# Substitutions in a minibinder against a Spirosoma LytTR regulator

A cysteine, flanked by serine and valine on a β-strand, lay at the heart of the site on this target, a LytTR family transcriptional regulator from Spirosoma.

Target sequence: MKRLEAAQLQHKFEPEKVLYLVGDVNYCTVYLLTGKSILTSRTLKWYSERWPQFIRVHKGSLVNPQHIHSCVVASSIEAHLIMRNGARHSIGRRRISAVVRRLGIS

Starting 88-residue minibinder: KWLIIWMRNDEQRAEFIIYLRPDSDDDGKRYRLRFSARGSGLRESAPVKSKSQALEEFSKMASSFSEDLREDLKELLEEAIDVFGFEQ

In silico complex, binder last:
Amino acid sequence: MKRLEAAQLQHKFEPEKVLYLVGDVNYCTVYLLTGKSILTSRTLKWYSERWPQFIRVHKGSLVNPQHIHSCVVASSIEAHLIMRNGARHSIGRRRISAVVRRLGIS
Amino acid sequence: KWLIIWMRNDEQRAEFIIYLRPDSDDDGKRYRLRFSARGSGLRESAPVKSKSQALEEFSKMASSFSEDLREDLKELLEEAIDVFGFEQ
Repeated sequence: MKRLEAAQLQHKFEPEKVLYLVGDVNYCTVYLLTGKSILTSRTLKWYSERWPQFIRVHKGSLVNPQHIHSCVVASSIEAHLIMRNGARHSIGRRRISAVVRRLGIS
Repeated sequence: KWLIIWMRNDEQRAEFIIYLRPDSDDDGKRYRLRFSARGSGLRESAPVKSKSQALEEFSKMASSFSEDLREDLKELLEEAIDVFGFEQ
């Protein structure tokens, strides 16, 4: 049985082609505009340091703001955003104010 | 209590914002939709106190938009109003 083992490979991604990343403790998955996803051995923290333009909206989500379709803020503790491919990401309660400010929504 | 919806439309290179905000502090029971596109004038609805009234006012304010854009914004507004929860 063969499986693409991205944990041992560091792929060079053009950040403008990345929609978002979803993370676990030691790994994350990179979702591309093409619809492909790639498992990597790097953390969300590692990527957020290399792509400071990306926004950490949740402990498990790092998003490319160029590819955000919409953002809904329903209260001071409830918000989400939708990526251009339809993917929905909750915004962590403690992060809502900063994310709204960073997106320029006021 | 308030609601903000922001949407980007790539085809028109435009951003749309819908606010649902209190009509006034002393009214508390009614809200107004404010609707704008980047670089255009602000539209404000008549007072509303229910989901159906809010959607009706949105339809009036968005009547000049393409059907696809109107449906996208309406879908976001409907979902957000359900979470917002009008008092009846």

Every structure and every effect on binding described here was predicted by computation, not measured.

The binder's first strand paired with the target strand bearing Cys71, through backbone hydrogen bonds from binder Ile4, Trp6 and Arg8 to target Val73, Cys71 and His69, respectively. The binder's second helix lay alongside. Each trial made substitutions in the best binder so far, called the parent, and was compared with it.

## Trial 1: V83S

V83S was computed to be favorable and was carried forward. In the binder's second helix, Val83 had rested against target Ala74 and Glu78. Serine kept no lasting contact, while binder Trp2 gained one with target Ser75. A smaller, polar side chain may have suited the nearby carboxylate better or given the binder's N-terminus room to settle.

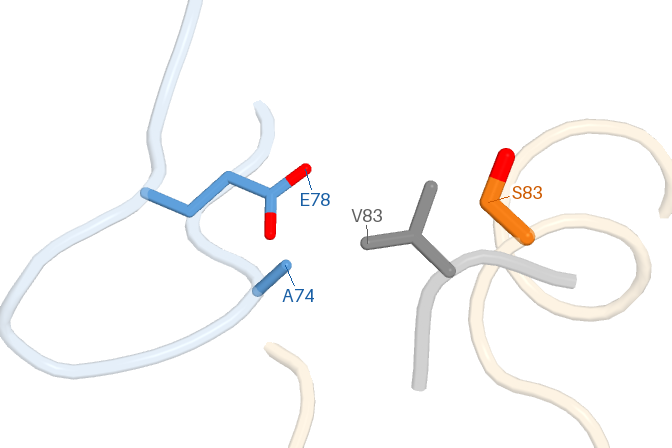
V83S beside target Ala74 and Glu78, with the old side chain gray, the new one orange and target residues blue. Throughout, dashed lines are the polar contacts of just the one model drawn; the description keeps to bonds found in a majority of the models.

## Trial 2: I4V, Q12N and L76G

Together, I4V, Q12N and L76G gave a much poorer predicted binder, which could not be placed reliably on the target. In the parent, Ile4 had bonded to the backbone of target Val73, Leu76 had leaned on target Ser70, and loop residue Gln12 had no persistent partner. Glycine could have both removed packing and loosened the second helix, although its effect was not isolated.

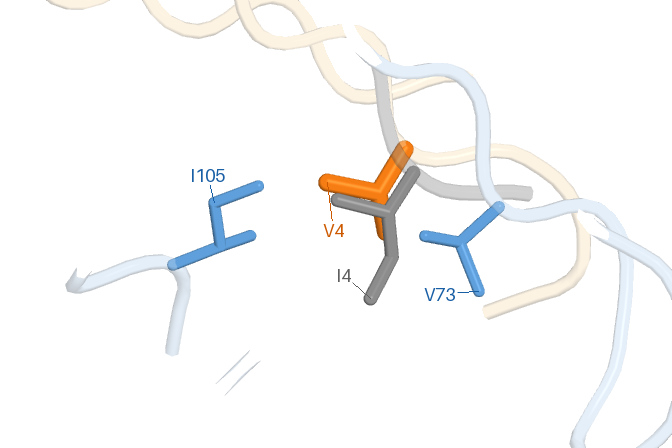
I4V with target Val73 and Ile105.

## Trial 3: K1Q

The calculation disfavored K1Q. The binder's terminal Lys1 had made no stable contact, and glutamine only grazed target Ala74 and Ser75. Next door, binder Trp2 lost its packing against target Val73, Ser75 and Ser76, suggesting that the cost in this parent was indirect.

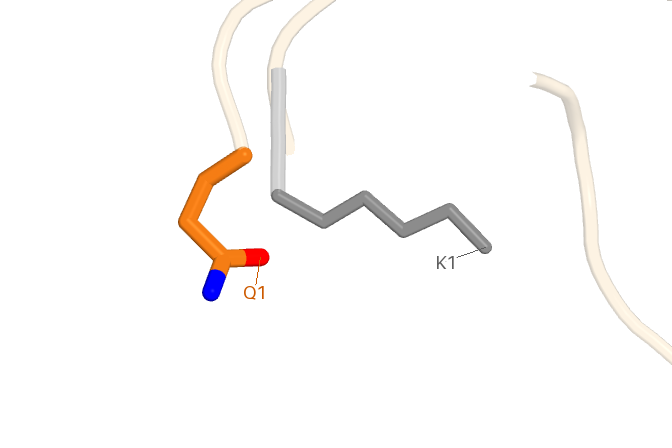
K1Q, with no target residue near enough to draw.

## Trial 4: W6M

W6M made a poorer predicted binder. From the first strand, the indole of Trp6 had spread across target Ile68, Ser70, Cys71, Leu103 and Ile105. Methionine preserved the backbone bond to Cys71 but packed against only Cys71 and Ile105, and binder Arg8 lost its hydrogen bond to target Gln66. Binder Ile4 gained packing with target Val73 and Ile105, and binder Tyr19 bonded to the Ile105 backbone, but these gains apparently could not replace the broad ring.

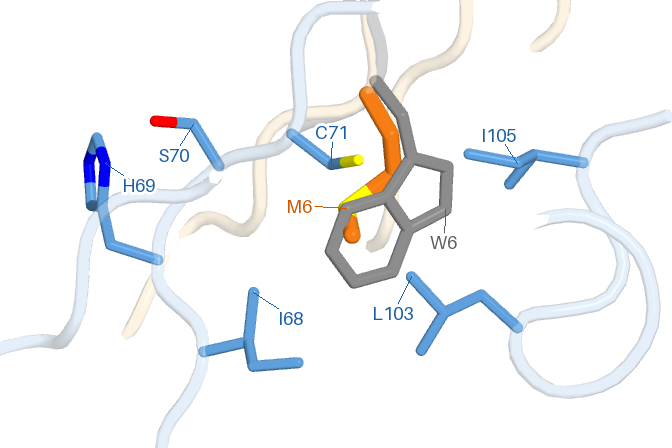
W6M among target Ile68, His69, Ser70, Cys71, Leu103 and Ile105.

## Trial 5: I5Q, L76N and E79Y

The combination of I5Q, L76N and E79Y was strongly disfavored by the calculation, and no dependable complex emerged. Binder Ile5 had brushed target Cys71 and Val72, Leu76 had met target Ser70, and Glu79 had formed a salt bridge with target Arg88. Polar amides may have disturbed hydrophobic packing around the strand and helix, while tyrosine lacked the charge for the bridge. Their shares of the loss could not be separated.

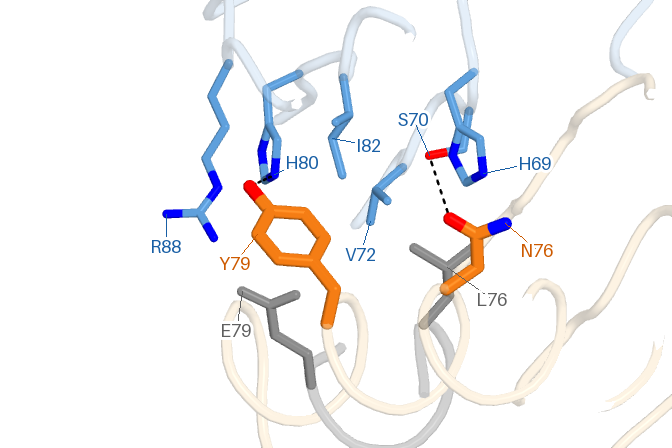
E79Y and L76N near target His69, Ser70, Val72, His80, Ile82 and Arg88.

## Trial 6: M7I

M7I alone was computed to be highly unfavorable. Met7, in the binder's first strand, had lain against target His69 and Ser70, whereas the variant had no well-defined placement. Isoleucine is also hydrophobic, but shorter and branched near the backbone, so methionine's reach and flexibility probably mattered.

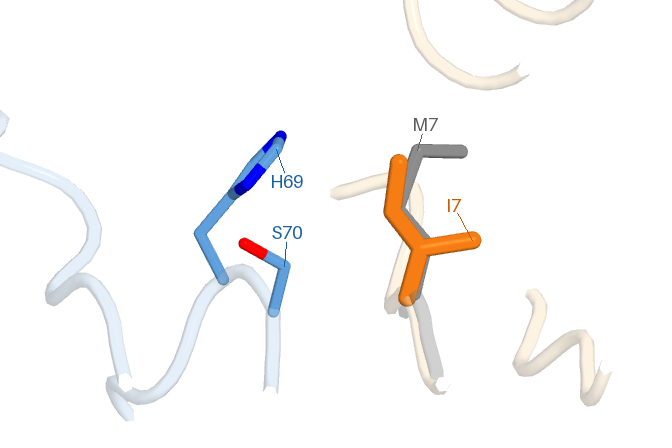
M7I beside target His69 and Ser70.

## Trial 7: I4K

With I4K, the design was a poorer predicted binder. The backbone hydrogen bond from this strand position to target Val73 survived, but binder Trp2 lost contact with target Ser76. Lysine may have supported the strand less well than isoleucine, or placed charge too near the target's nonpolar Val73 and Ile105.

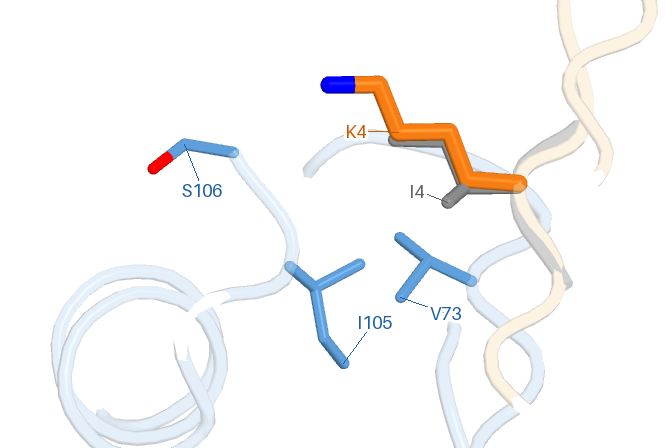
I4K with target Val73, Ile105 and Ser106.

## Trial 8: L3N, M7K and Q12A

L3N, M7K and Q12A produced a far poorer predicted binder whose position on the target was uncertain. Binder Leu3 had covered target Ala74, and Met7 had covered target His69 and Ser70, while Gln12 had no regular contact. Making those strand side chains polar or charged plausibly spoiled their packing, though no single substitution could be blamed.

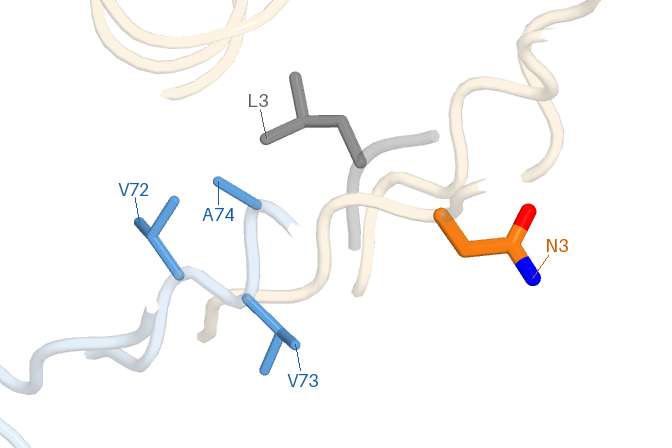
L3N laid onto the parent's pose, near target Val72, Val73 and Ala74.

## Trial 9: A80P

The calculation heavily disfavored A80P, yielding no trustworthy bound arrangement. Binder Ala80 had only skimmed target Val72, so there was little direct contact to lose. Proline lacks the amide hydrogen needed within a helix, and it probably distorted the segment carrying binder Leu76 and Glu79.

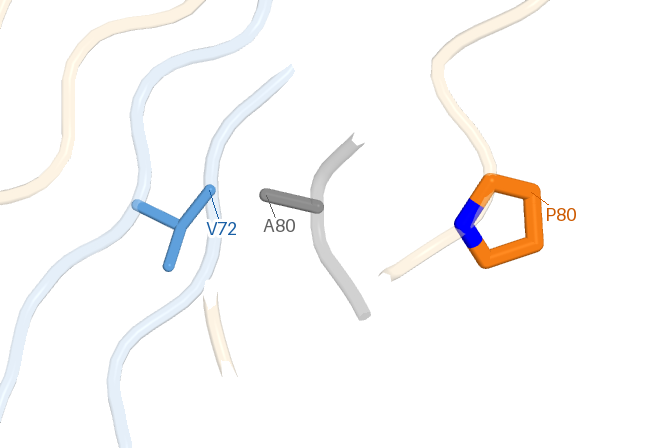
A80P laid onto the parent's pose, beside target Val72.

## Trial 10: I5M

I5M resulted in a much poorer predicted binder. Both side chains made only glancing contact with target Cys71 and Val72, so the contacts did not explain the drop. One possibility is that β-branched isoleucine helped hold the first strand in shape within the binder's own fold.

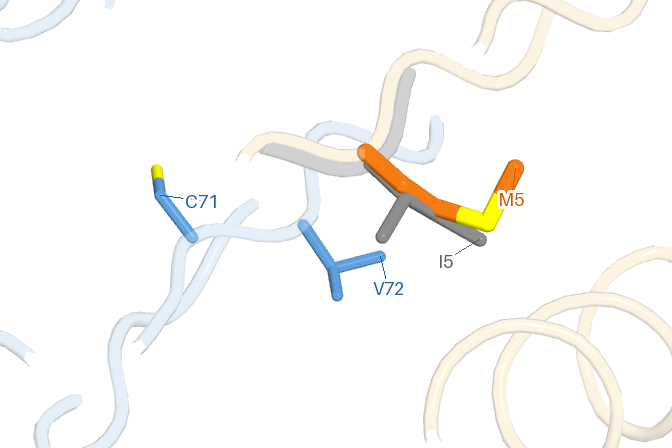
I5M next to target Cys71 and Val72.

## Trial 11: M61L, D68S and E75K

M61L, D68S and E75K together gave a better predicted binder and joined V83S in the parent. Binder position 61 lay in the first helix, and positions 68 and 75 in the second. None held a target contact before or after, leaving the gain unexplained by the interface. Altered helix packing or a more positive net charge might have contributed, but no substitution was tested alone.

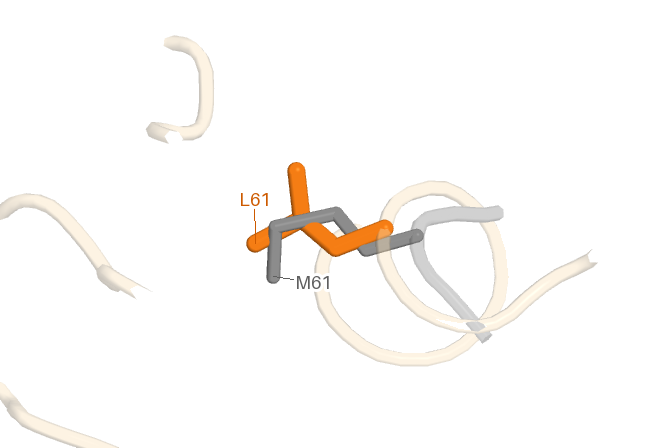
M61L, with no target residue within drawing range.

## Trial 12: Y19T, R38K and S63A

Y19T, R38K and S63A were computed to be roughly neutral and were not kept. The new Lys38, in a binder loop, formed a hydrogen bond to the backbone of target Gly104. Binder positions 19, in the second strand, and 63, in a loop, had no sustained contact in either design. The added bond may have been worth little in competition with water, or been offset by the other substitutions.

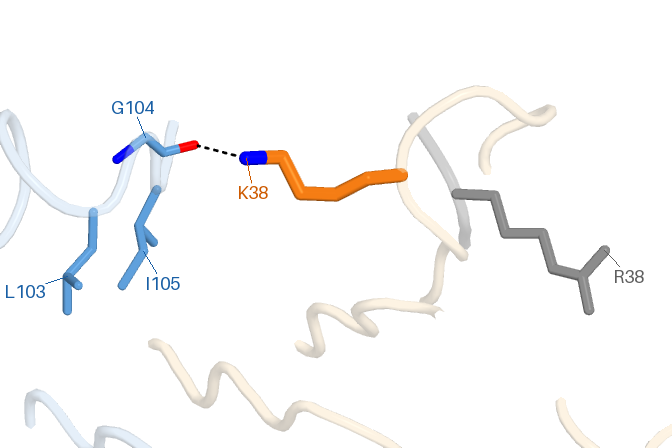
R38K near target Leu103, Gly104 and Ile105.

## Trial 13: M7I, Y31F and R38K

Combining M7I, Y31F and R38K was computed to be very unfavorable. Binder Ile7 still met target His69 and Ser70, and binder Tyr19 gained contact with target Ser106. Position 31, in the binder's third strand, and loop position 38 had no steady partners before or after. The contacts revealed little, but M7I was the likeliest cause, given its large cost alone in trial 6.

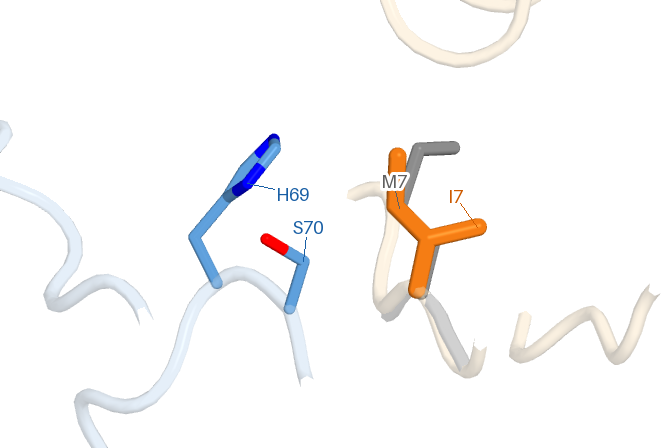
M7I against target His69 and Ser70.

## Trial 14: R8Y, I17V and E79Q

The variant carrying R8Y, I17V and E79Q was a far poorer predicted binder. Binder Tyr8 retained the main-chain bond to target His69 but lost arginine's side-chain bonds to the backbone of target Pro65, Gln66 and Ile68. Neutral Gln79 gave up the salt bridge to target Arg88, while position 17, in the binder's second strand, remained without a stable contact. Either loss of polar interactions, or both, could have accounted for the decline.

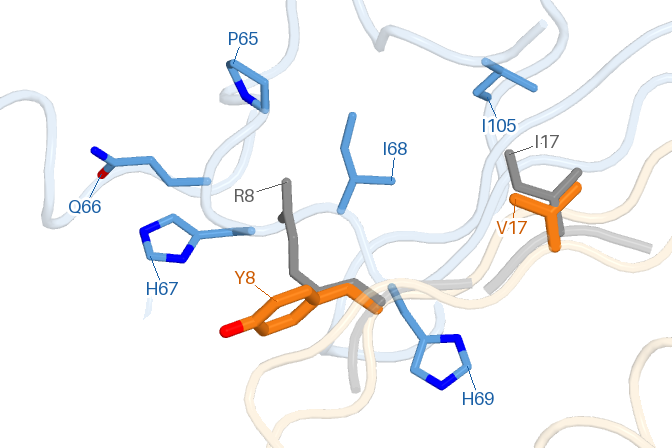
R8Y and I17V with target Pro65 through His69 and Ile105.

## Trial 15: W6N, R8W and D10Q

W6N, R8W and D10Q were sharply disfavored by the calculation, which left the bound geometry unresolved. The binder lost the ring that had covered target Cys71 and Ile105, the guanidinium that had bonded to the target loop around Gln66, and the Asp10 charge that had paired with target Arg84. Any of these losses could have been costly.

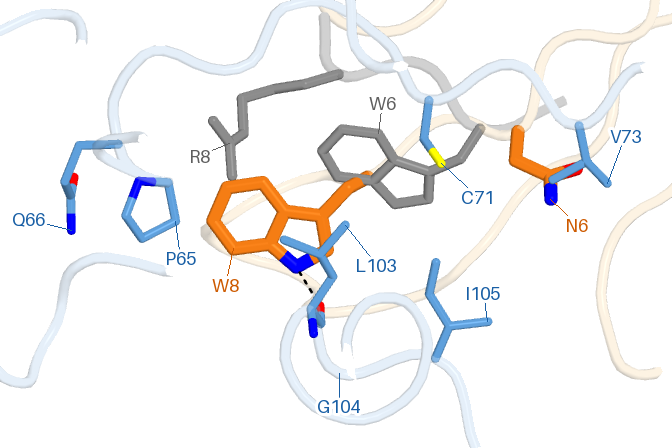
W6N and R8W near target Pro65, Gln66, Cys71, Val73 and Leu103 through Ile105.

## Trial 16: K1Q

On the current parent, K1Q left predicted binding about unchanged and was not adopted. Neither terminal residue engaged the target consistently. Binder Tyr19 gained contact with target Ser106, and binder Phe84 with target Ala74 and Glu78, without a net benefit. The contrast with trial 3 suggested that this substitution's effect depended on the surrounding sequence.

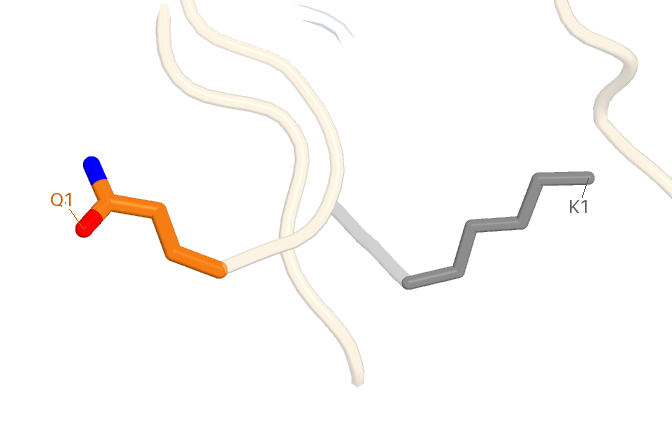
K1Q with the parent laid onto the new pose and no target residue close enough to show.

## Trial 17: R8G

R8G was computed to be severely unfavorable, and the binder found no convincing position. Glycine removed the side chain that had reached the backbone of target Pro65, Gln66 and Ile68, and its flexibility may also have weakened strand pairing with target His69. This single substitution supported the importance of binder Arg8, which trials 14 and 15 had only suggested.

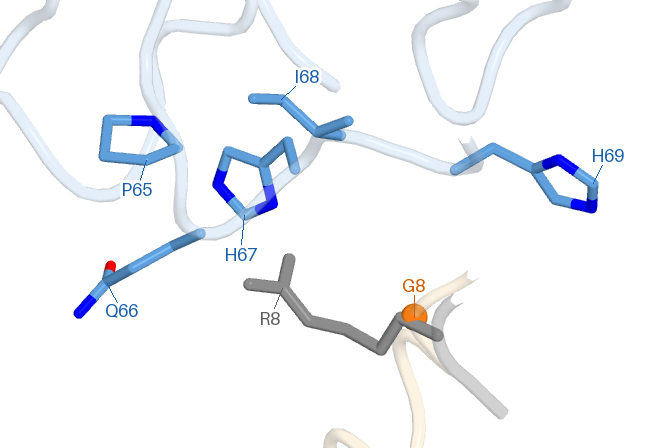
R8G beside target Pro65, Gln66, His67, Ile68 and His69.

## Trial 18: W6Y

W6Y yielded a much poorer predicted binder. Tyrosine kept the backbone bond to target Cys71 and packing with Ser70, Cys71 and Ile105, but no longer reached target Ile68. Binder Arg8 gained packing against target Gln66. Methionine had also missed Ile68, suggesting that this patch needed the full indole. Tyrosine's hydroxyl may additionally have fitted poorly in these largely nonpolar surroundings.

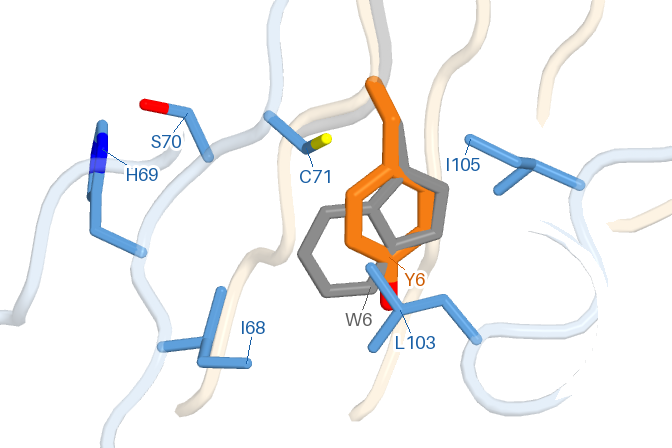
W6Y among target Ile68, His69, Ser70, Cys71, Leu103 and Ile105.

## The resulting design

The best design came from trial 11 and carried M61L, D68S, E75K and V83S. It was a far better predicted binder than the starting design, with a confidently modelled interface, although none of its new side chains held a lasting target contact.

Final sequence: KWLIIWMRNDEQRAEFIIYLRPDSDDDGKRYRLRFSARGSGLRESAPVKSKSQALEEFSKLASSFSESLREDLKKLLEEAIDSFGFEQ

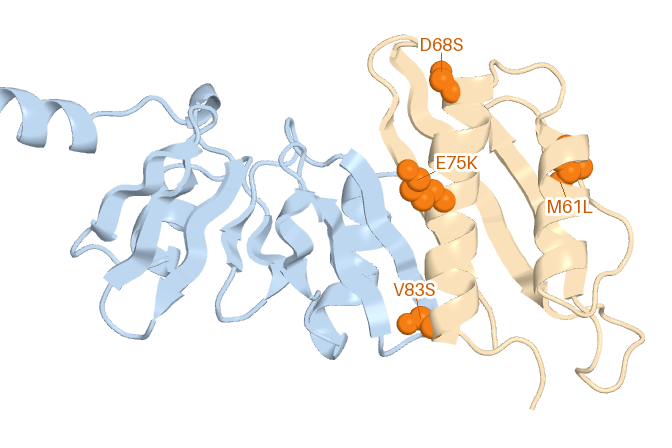
The final complex, with the target pale blue, the binder pale orange and side chains that differ from the start as orange spheres.

## What this target wants from a binder

The predictions favored a binder strand paired with target His69, Cys71 and Val73 and carrying particular side chains. These were tryptophan at binder position 6 to span target Ile68, Cys71 and Ile105, unbranched methionine at 7 against target His69 and Ser70, and arginine at 8 to bond with the backbone of target Pro65, Gln66 and Ile68. Isoleucine was preferred to lysine at binder position 4 and to methionine at 5.

Around that core, the favored design kept Trp2 against target Val73 and Ser75, Leu3 against target Ala74 and Leu76 against target Ser70. Its acidic Asp10 and Glu79 paired with target Arg84 and Arg88. Support for these was less direct, since Trp2 was never replaced and the others changed only in combinations.

The predictions argued against smaller side chains at binder positions 6 and 8, polar replacements for the strand's hydrophobic residues, and proline in the second helix. Even the conservative I5M, W6Y and M7I were strongly disfavored. The computed gains came from a small polar residue at position 83 and a set of helix substitutions outside the contact surface, with the pairing strand left intact.